# Fitting a minibinder to the strands and loop of uS10

How can a small helical protein cover an exposed hydrophobic strip while also accommodating the charges around it? That was the problem posed by small ribosomal subunit protein uS10 from Synechococcus sp. Its site ran from a strand into a loop rich in proline, with lysines, arginines and a few aspartates along the margins. All structures and outcomes here were computed, so statements about binding describe the predicted quality of an interface, untested by experiment.

The target sequence: MSTAIAQQKIRIRLKAFDRRMLDLSCDKIIETADNTAATAIGPIPLPTKRKIYCVLRSPHVDKDSREHFETRTHRRIIDIYSPSAKTIDALMKLDLPSGVDIEVKL

The starting binder, 72 residues long: SEEDVEEGRAYGEYIINRVRRLLKEGRMTVEQLKVFITRQKEILEEYPDLSEEMKEEFRNLIRRLEEILAEQ

Predicted complex (target, then binder):
């Protein structure tokens, strides 16, 4: 596969509500890159996104019984330089938990 | 924020431990370490979302990596 010449870097964005699952996923990706001799940079910790929203519990309950919810989205970026076909193949085979959202950008 | 400082420090310690282990095991050469440091410096310029606290921890990390390189 000759795609490695056209690519200098793979950028992997990881997001999760669960910090521990996020960090485990990042460790797996980093170890895969290390085992295939690619240069992996990261996991770069980006600021945690916080979102607060208000939900009425039921249309039958008055407005004073509203509930407030806070979600925290932890974010990491991994850049992998000079990935070989072996690196890409191994990354595609990784079994990552479903709670971790992964975006790959070439 | 205090969370950003803690995450930046944890990242720095993670990277230092990883680099030292790879060097000790012979899995990273001095030339690869030089490239690694160059890529770490590029992060400060490429990621505008980094907080100032995280950027400071990144600068500390780069300083420590250059010290490791000088030991080689």
């Amino acid at each position: 596969m000759s795609t490695a010449i056209a690519q200098q870097k793979i950028r992997i964005r990881l997001k999760a509500f669960d910090r521990r699952m996020l960090d485990l996923s990042c460790d797996k990706i980093i170890e895969t890159a290390d085992n295939t001799a690619a240069t992996a940079i990261g996991p770069i910790p980006l600021p945690t996104k916080r979102k607060i929203y208000c939900v009425l519990r039921s249309p039958h309950v008055d407005k004073d019984s509203r509930e407030h919810f806070e979600t925290r989205t932890h974010r990491r970026i991994i850049d992998i330089y000079s990935p070989s076909a072996k690196t890409i193949d191994a990354l595609m085979k990784l079994d990552l938990p479903s709670g971790v959202d992964i975006e790959v950008k070439l | 924020s205090e969370e950003d400082v803690e995450e930046g420090r944890a990242y720095g310690e993670y990277i230092i431990n990883r680099v030292r282990r790879l060097l000790k095991e012979g899995r990273m050469t001095v030339e690869q370490l030089k490239v690694f440091i160059t890529r770490q410096k590029e992060i400060l310029e490429e990621y505008p979302d980094l907080s100032e606290e995280m950027k400071e921890e990144f600068r500390n990390l780069i300083r420590r990596l250059e010290e490791i390189l000088a030991e080689q």

In the starting model, the binder's first helix lay against target Gly42, Pro43 and Pro45. Its second helix covered target Ile41, Ile44 and Tyr81, and its third met the stretch from Ile44 to Pro47. A script chose the substitutions, and each variant was built on and compared with the incumbent, the best design up to that point.

## The central strip

The first variant changed binder tyrosine 11 to isoleucine and arginine 39 to proline, and computed binding went down sharply. Tyr11 had rested on target Gly42, Pro43 and Pro45, and Arg39 on target Ile41 and Tyr81. The variant could not be placed reliably on the target. Proline, lacking a backbone amide hydrogen, may have disrupted the second helix, but the two effects were not separated.

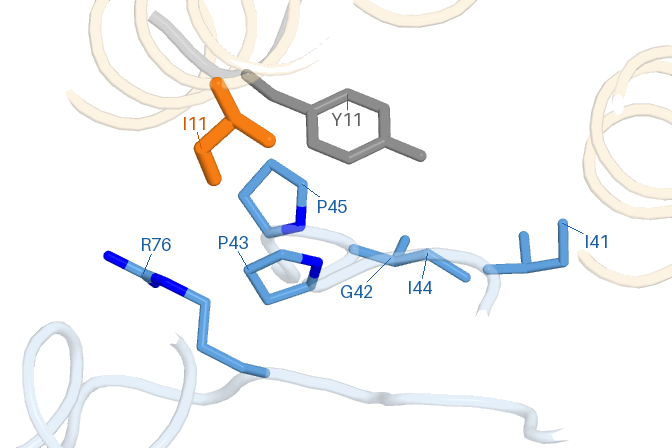
Tyrosine 11 to isoleucine, overlaid on the earlier pose near target Gly42, Pro43 and Pro45, with the old side chain gray, the new one orange and target residues blue. Only one of the repeated predictions is pictured each time, with dashes for its possible hydrogen bonds; the description keeps to bonds found in a majority of the models.

Changing glutamine 40 to leucine and methionine 54 to phenylalanine gave a design that scored far below the incumbent. Gln40 had only grazed target Ile41, whereas Met54, in the third helix, had fitted against target Pro45, Leu46 and Pro47. A rigid ring might not fit where flexible methionine did, though no dependable model of the complex emerged to show either substitution at fault.

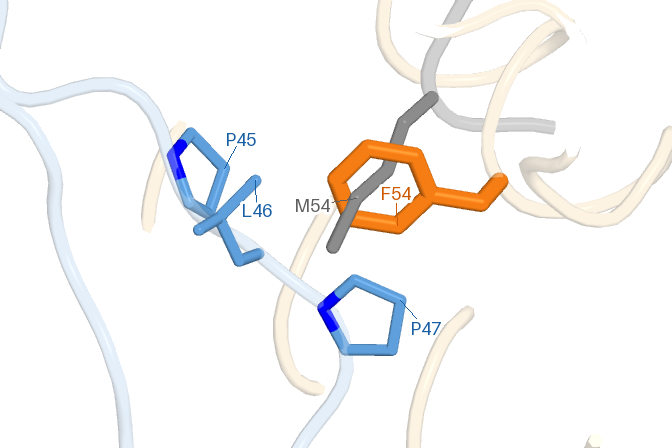
Methionine 54 to phenylalanine, beside target Pro45, Leu46 and Pro47.

## The charged margins

The third variant, valine 35 to aspartate, was predicted to bind better and became the incumbent. Val35, in the second helix, had made no lasting contact. Asp35 lay against target Lys9 and Tyr81, forming a salt bridge with the amine and a hydrogen bond with the tyrosine, both natural partners for a carboxylate. The binder also shifted, bringing its Ser1 to target Arg50 and its Glu3 to target Arg19 and Arg72, so the benefit may not have been entirely local.

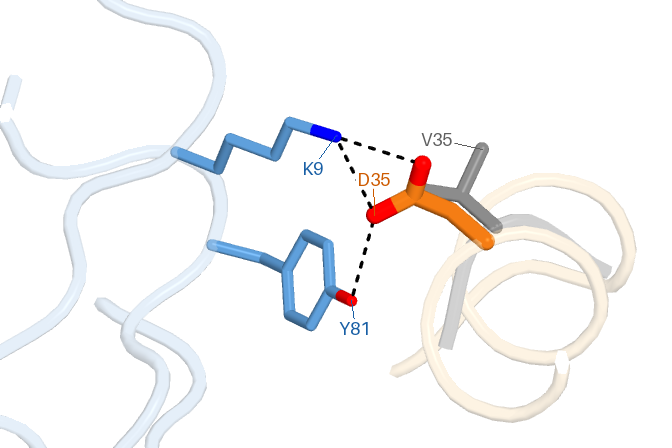
Valine 35 to aspartate near target Lys9 and Tyr81, with the old binder overlaid on the new pose.

With serine 1 to aspartate, computed binding went down. Ser1 had hydrogen-bonded to target Arg50, which Asp1 scarcely reached despite its complementary charge. Salt bridges from binder Glu3, Asp4 and Asp49 also disappeared. Another acid may have unsettled this already acidic end of the chain, and serine stayed.

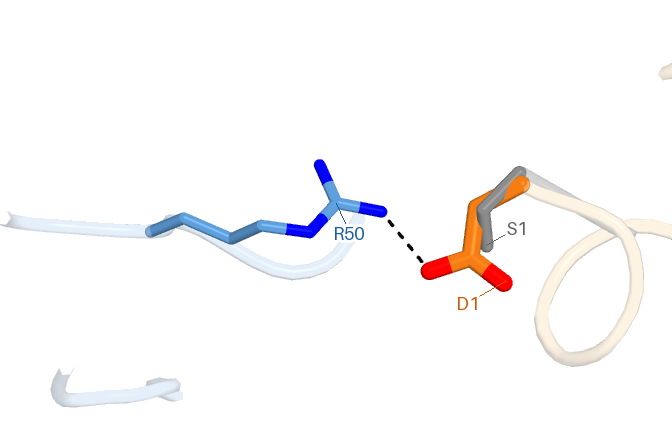
Serine 1 to aspartate, beside target Arg50.

## The faces of the first two helices

The fifth variant paired glutamate 3 to aspartate with tyrosine 11 to alanine. It scored above the incumbent, and both substitutions were carried forward. The shorter Asp3 gave up salt bridges to target Arg19, Arg50 and Arg72. Ala11 still touched target Pro45, but lost the tyrosine's packing against Pro43 and its hydrogen bond to Asp23. These losses did not explain the improvement, although a small side chain might have let the helix settle more comfortably against the loop.

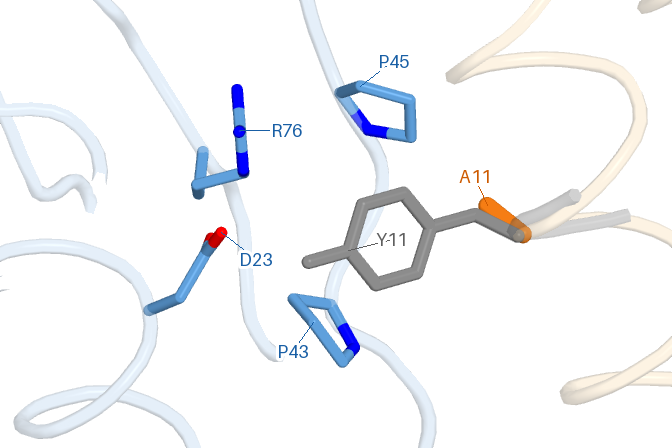
Tyrosine 11 to alanine, with target Asp23, Pro43, Pro45 and Arg76.

Next came tyrosine 14 to arginine, arginine 27 to glycine, glutamine 32 to arginine and phenylalanine 36 to tryptophan, a combination predicted to bind worse. Arg14 lost the ring's contacts with target Gly42 and Pro43, while Gly27 preserved a backbone hydrogen bond to target Thr39. Arg32 and Trp36 added hydrogen bonds to target Thr39 and Asp79, respectively. Glycine may have loosened the binder's loop, or the new arginines may have suited this basic target poorly, but no single cause was established.

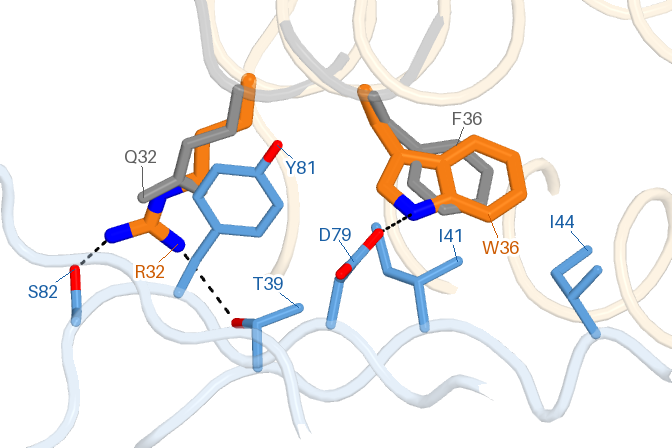
Phenylalanine 36 to tryptophan and glutamine 32 to arginine, near target Thr39, Ile41, Asp79, Tyr81 and Ser82.

The seventh variant combined glutamate 7 to threonine, glycine 8 to isoleucine, glutamate 42 to aspartate and leucine 50 to tyrosine. Computed binding went up, and all four entered the incumbent. Thr7 surrendered salt bridges to target Arg19 and Arg76 but stayed against Pro45, where Ile8 now supplied packing that glycine could hardly offer. Position 42 remained out of contact.

In the binder loop after the second helix, Leu50 had touched only target Pro47. Tyr50 covered target Leu46 as well and hydrogen-bonded to the backbone of Pro45. Enclosing these nonpolar residues while satisfying a backbone carbonyl plausibly helped, though the credit belonged to the group.

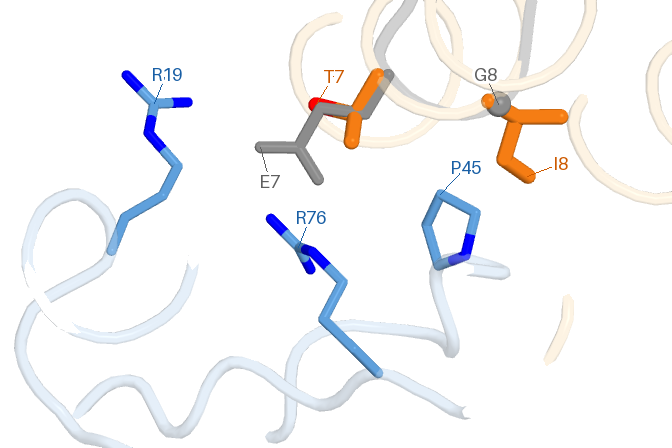
Glutamate 7 to threonine and glycine 8 to isoleucine, with target Arg19, Pro45 and Arg76.

Arginine 18 to leucine, together with valine 19 to phenylalanine, scored below this new incumbent. Arg18 had formed a salt bridge with target Asp34 and a hydrogen bond to the backbone of Ala40. Leucine could make neither, and instead leaned on target Ile41, as both valine and phenylalanine did from binder position 19. The added hydrophobic bulk apparently failed to make up for the lost polar pairing, although the larger ring could have carried its own cost.

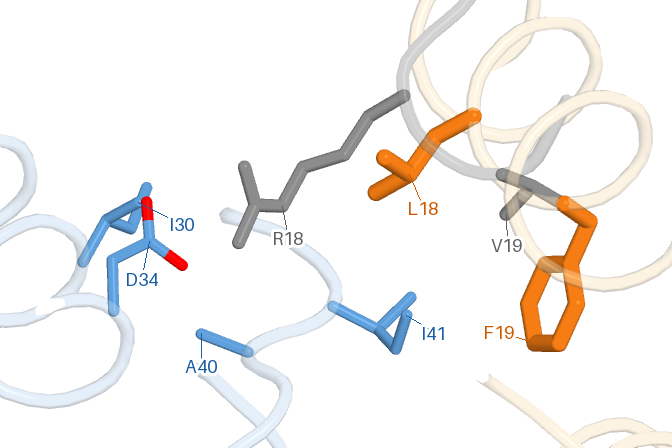
Arginine 18 to leucine and valine 19 to phenylalanine, with target Ile30, Asp34, Ala40 and Ile41.

## The strands around target Lys9 and Asp79

The ninth variant carried glycine 12 to alanine, lysine 24 to arginine, arginine 39 to serine and aspartate 49 to glutamate. Computed binding was essentially unchanged, so the incumbent stood. Positions 12 and 24 had no persistent contact before or after. Arg39 had paired with target Asp79 while sitting near the like charges of Lys9 and Arg11, whereas Ser39 simply hydrogen-bonded to that lysine. Glu49 kept the salt bridge to target Arg75 but lost the one to target Lys49.

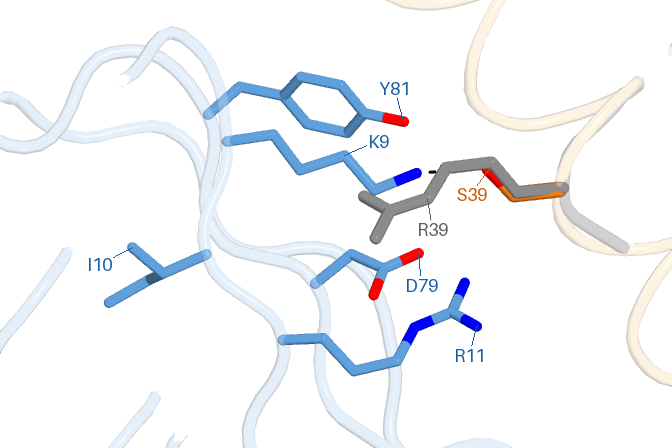
Arginine 39 to serine, with target Lys9, Arg11 and Asp79.

When arginine 39 to serine came with aspartate 42 to glutamate, the design scored about level with the incumbent. Ser39 again exchanged the salt bridge to target Asp79 for a hydrogen bond to Lys9. Neither acid at binder position 42 engaged the target, suggesting that its length mattered little.

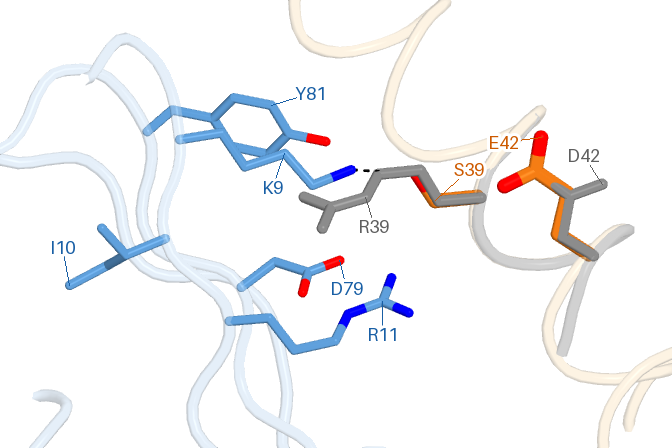
Arginine 39 to serine and aspartate 42 to glutamate, with target Lys9, Arg11, Asp79 and Tyr81.

The eleventh variant changed isoleucine 16 to leucine, methionine 28 to leucine, aspartate 35 to valine and tyrosine 50 to leucine, and was predicted to bind worse. Position 16 stayed off the interface, and Leu28 covered target Thr39 and Ile41 as methionine had. Val35 still touched target Lys9 and Tyr81 but lacked the polar bonds, while Leu50 retained only target Pro47. These two reversals of earlier substitutions seemed the likeliest causes, in unknown proportions.

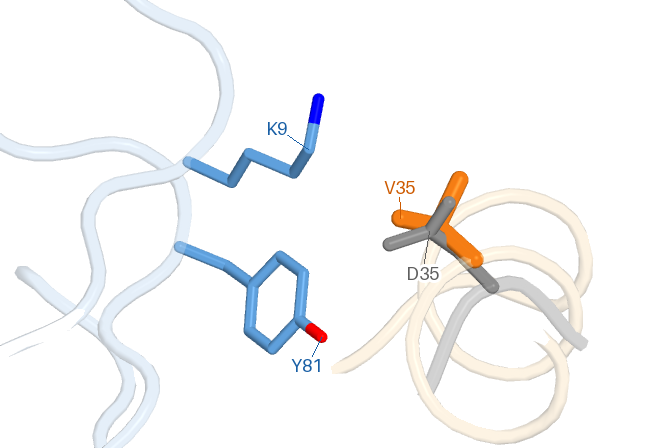
Aspartate 35 to valine, beside target Lys9 and Tyr81.

On its own, arginine 39 to serine left computed binding about where it was, and was not adopted. The hydrogen bond to target Lys9 reappeared, while the bonds from binder positions 39 and 40 to target Asp79 were lost. Arginine's attraction to that aspartate may have been roughly offset by repulsion from target Lys9 and Arg11, making a small neutral residue an even trade.

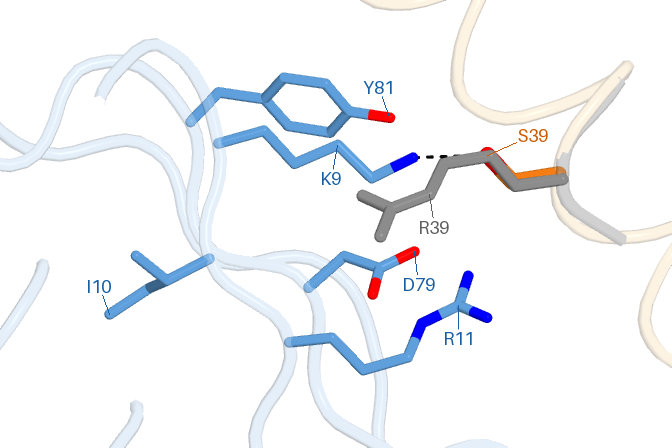
Arginine 39 to serine, near target Lys9, Ile10, Arg11 and Asp79.

Phenylalanine 36 to tryptophan, also made alone, was predicted to bind about as well as the incumbent, which remained in place. The indole kept the contacts with target Ile41, Asp79 and Tyr81, reached Ile44 and hydrogen-bonded to Asp79. Binder Val19, Asp35 and Gln40 lost some packing, perhaps cancelling the gain. This pointed to the other substitutions as the source of the sixth variant's decline, although the backgrounds differed.

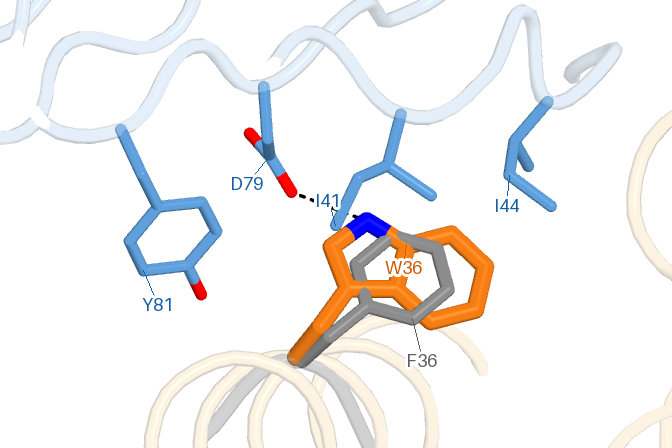
Phenylalanine 36 to tryptophan, among target Ile41, Ile44, Asp79 and Tyr81.

## Around target Pro43 and Ile44

The fourteenth variant brought together methionine 28 to leucine, arginine 39 to serine, aspartate 49 to glutamate and phenylalanine 58 to methionine. Computed binding held steady, and none was kept. Leu28 preserved the packing against target Thr39 and Ile41, and Met58 took over the ring's contact with target Ile44, consistent with one hydrophobic group standing in for another. Ser39 again bonded to target Lys9, and Glu49 to target Arg75.

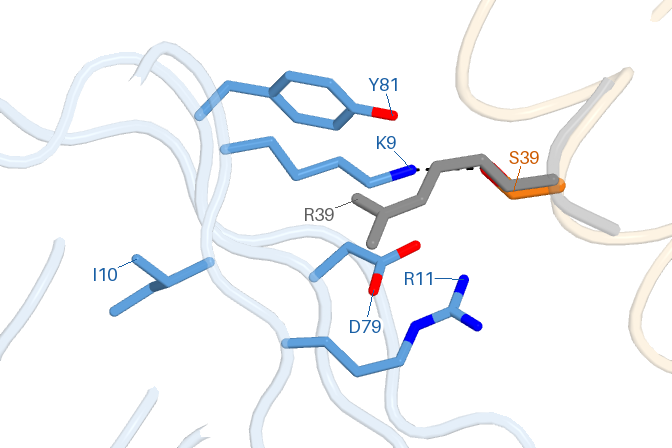
Arginine 39 to serine, shown with target Lys9, Arg11, Asp79 and Tyr81.

With phenylalanine 58 to asparagine, the design scored roughly even with the incumbent and did not replace it. The small polar side chain no longer reached target Ile44 from the third helix, and binder Ile15 lost its contact there too. That packing therefore appeared dispensable in this setting.

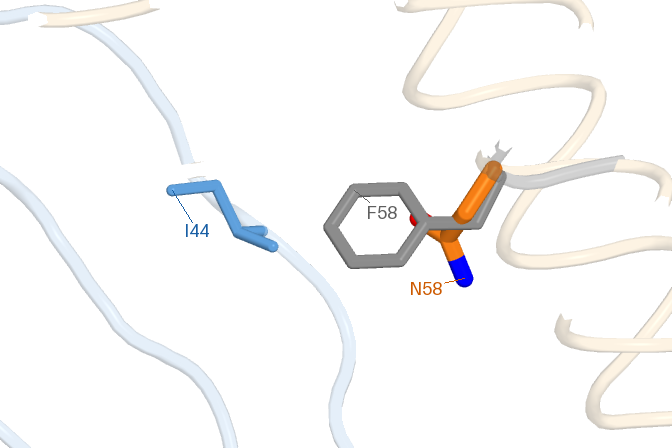
Phenylalanine 58 to asparagine, near target Ile44.

Tyrosine 14 to alanine made little difference to computed binding, and tyrosine was retained. Its ring had lain across target Gly42 and Pro43, whereas alanine made no consistent contact. The same packing had vanished in the sixth, eighth and eleventh variants, so this result suggested that its loss alone did not account for their declines.

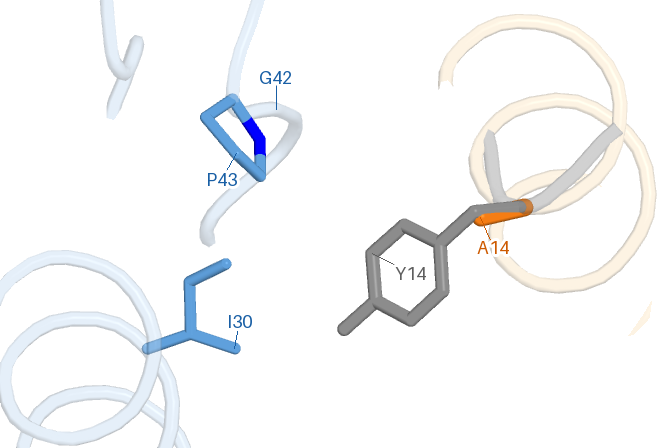
Tyrosine 14 to alanine, with target Ile30, Gly42 and Pro43.

## The whole interface

The best design was the seventh variant, which had a confidently modelled interface and was predicted to bind far better than the start. It had acquired Asp3, Thr7, Ile8, Ala11, Asp35, Asp42 and Tyr50.

Its sequence: SEDDVETIRAAGEYIINRVRRLLKEGRMTVEQLKDFITRQKDILEEYPDYSEEMKEEFRNLIRRLEEILAEQ

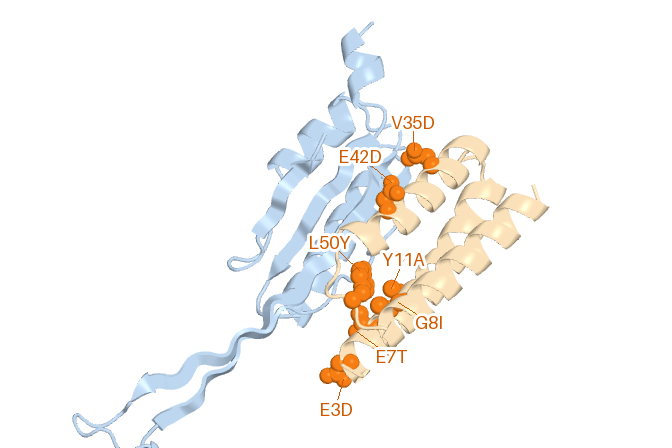
The final complex, with the target pale blue, the binder pale orange and side chains that differ from the start as orange spheres.

The predictions favored a binder that covered the hydrophobic strip and paired with selected polar groups beside it. The clearest preference was for aspartate at binder position 35, facing target Lys9 and Tyr81. Evidence from grouped substitutions supported Thr7, a hydrophobic Ile8 and a small Ala11 around target Pro45, along with Tyr50, which offered the target's loop both a ring and a hydrogen bond donor. It also favored keeping Arg18 opposite target Asp34 and a flexible Met54 beside target Pro47.

Binder position 36 accepted either phenylalanine or tryptophan over target Ile41 and Tyr81, and position 39 either arginine or serine. Position 28 tolerated methionine or leucine, position 49 took either acid, and the rings at 14 and 58 could each be spared. The predictions argued against aspartate at position 1 and, less directly, against proline in the second helix, leucine at 40 combined with phenylalanine at 54, and hydrophobic replacements for the charged residues at 18 and 35.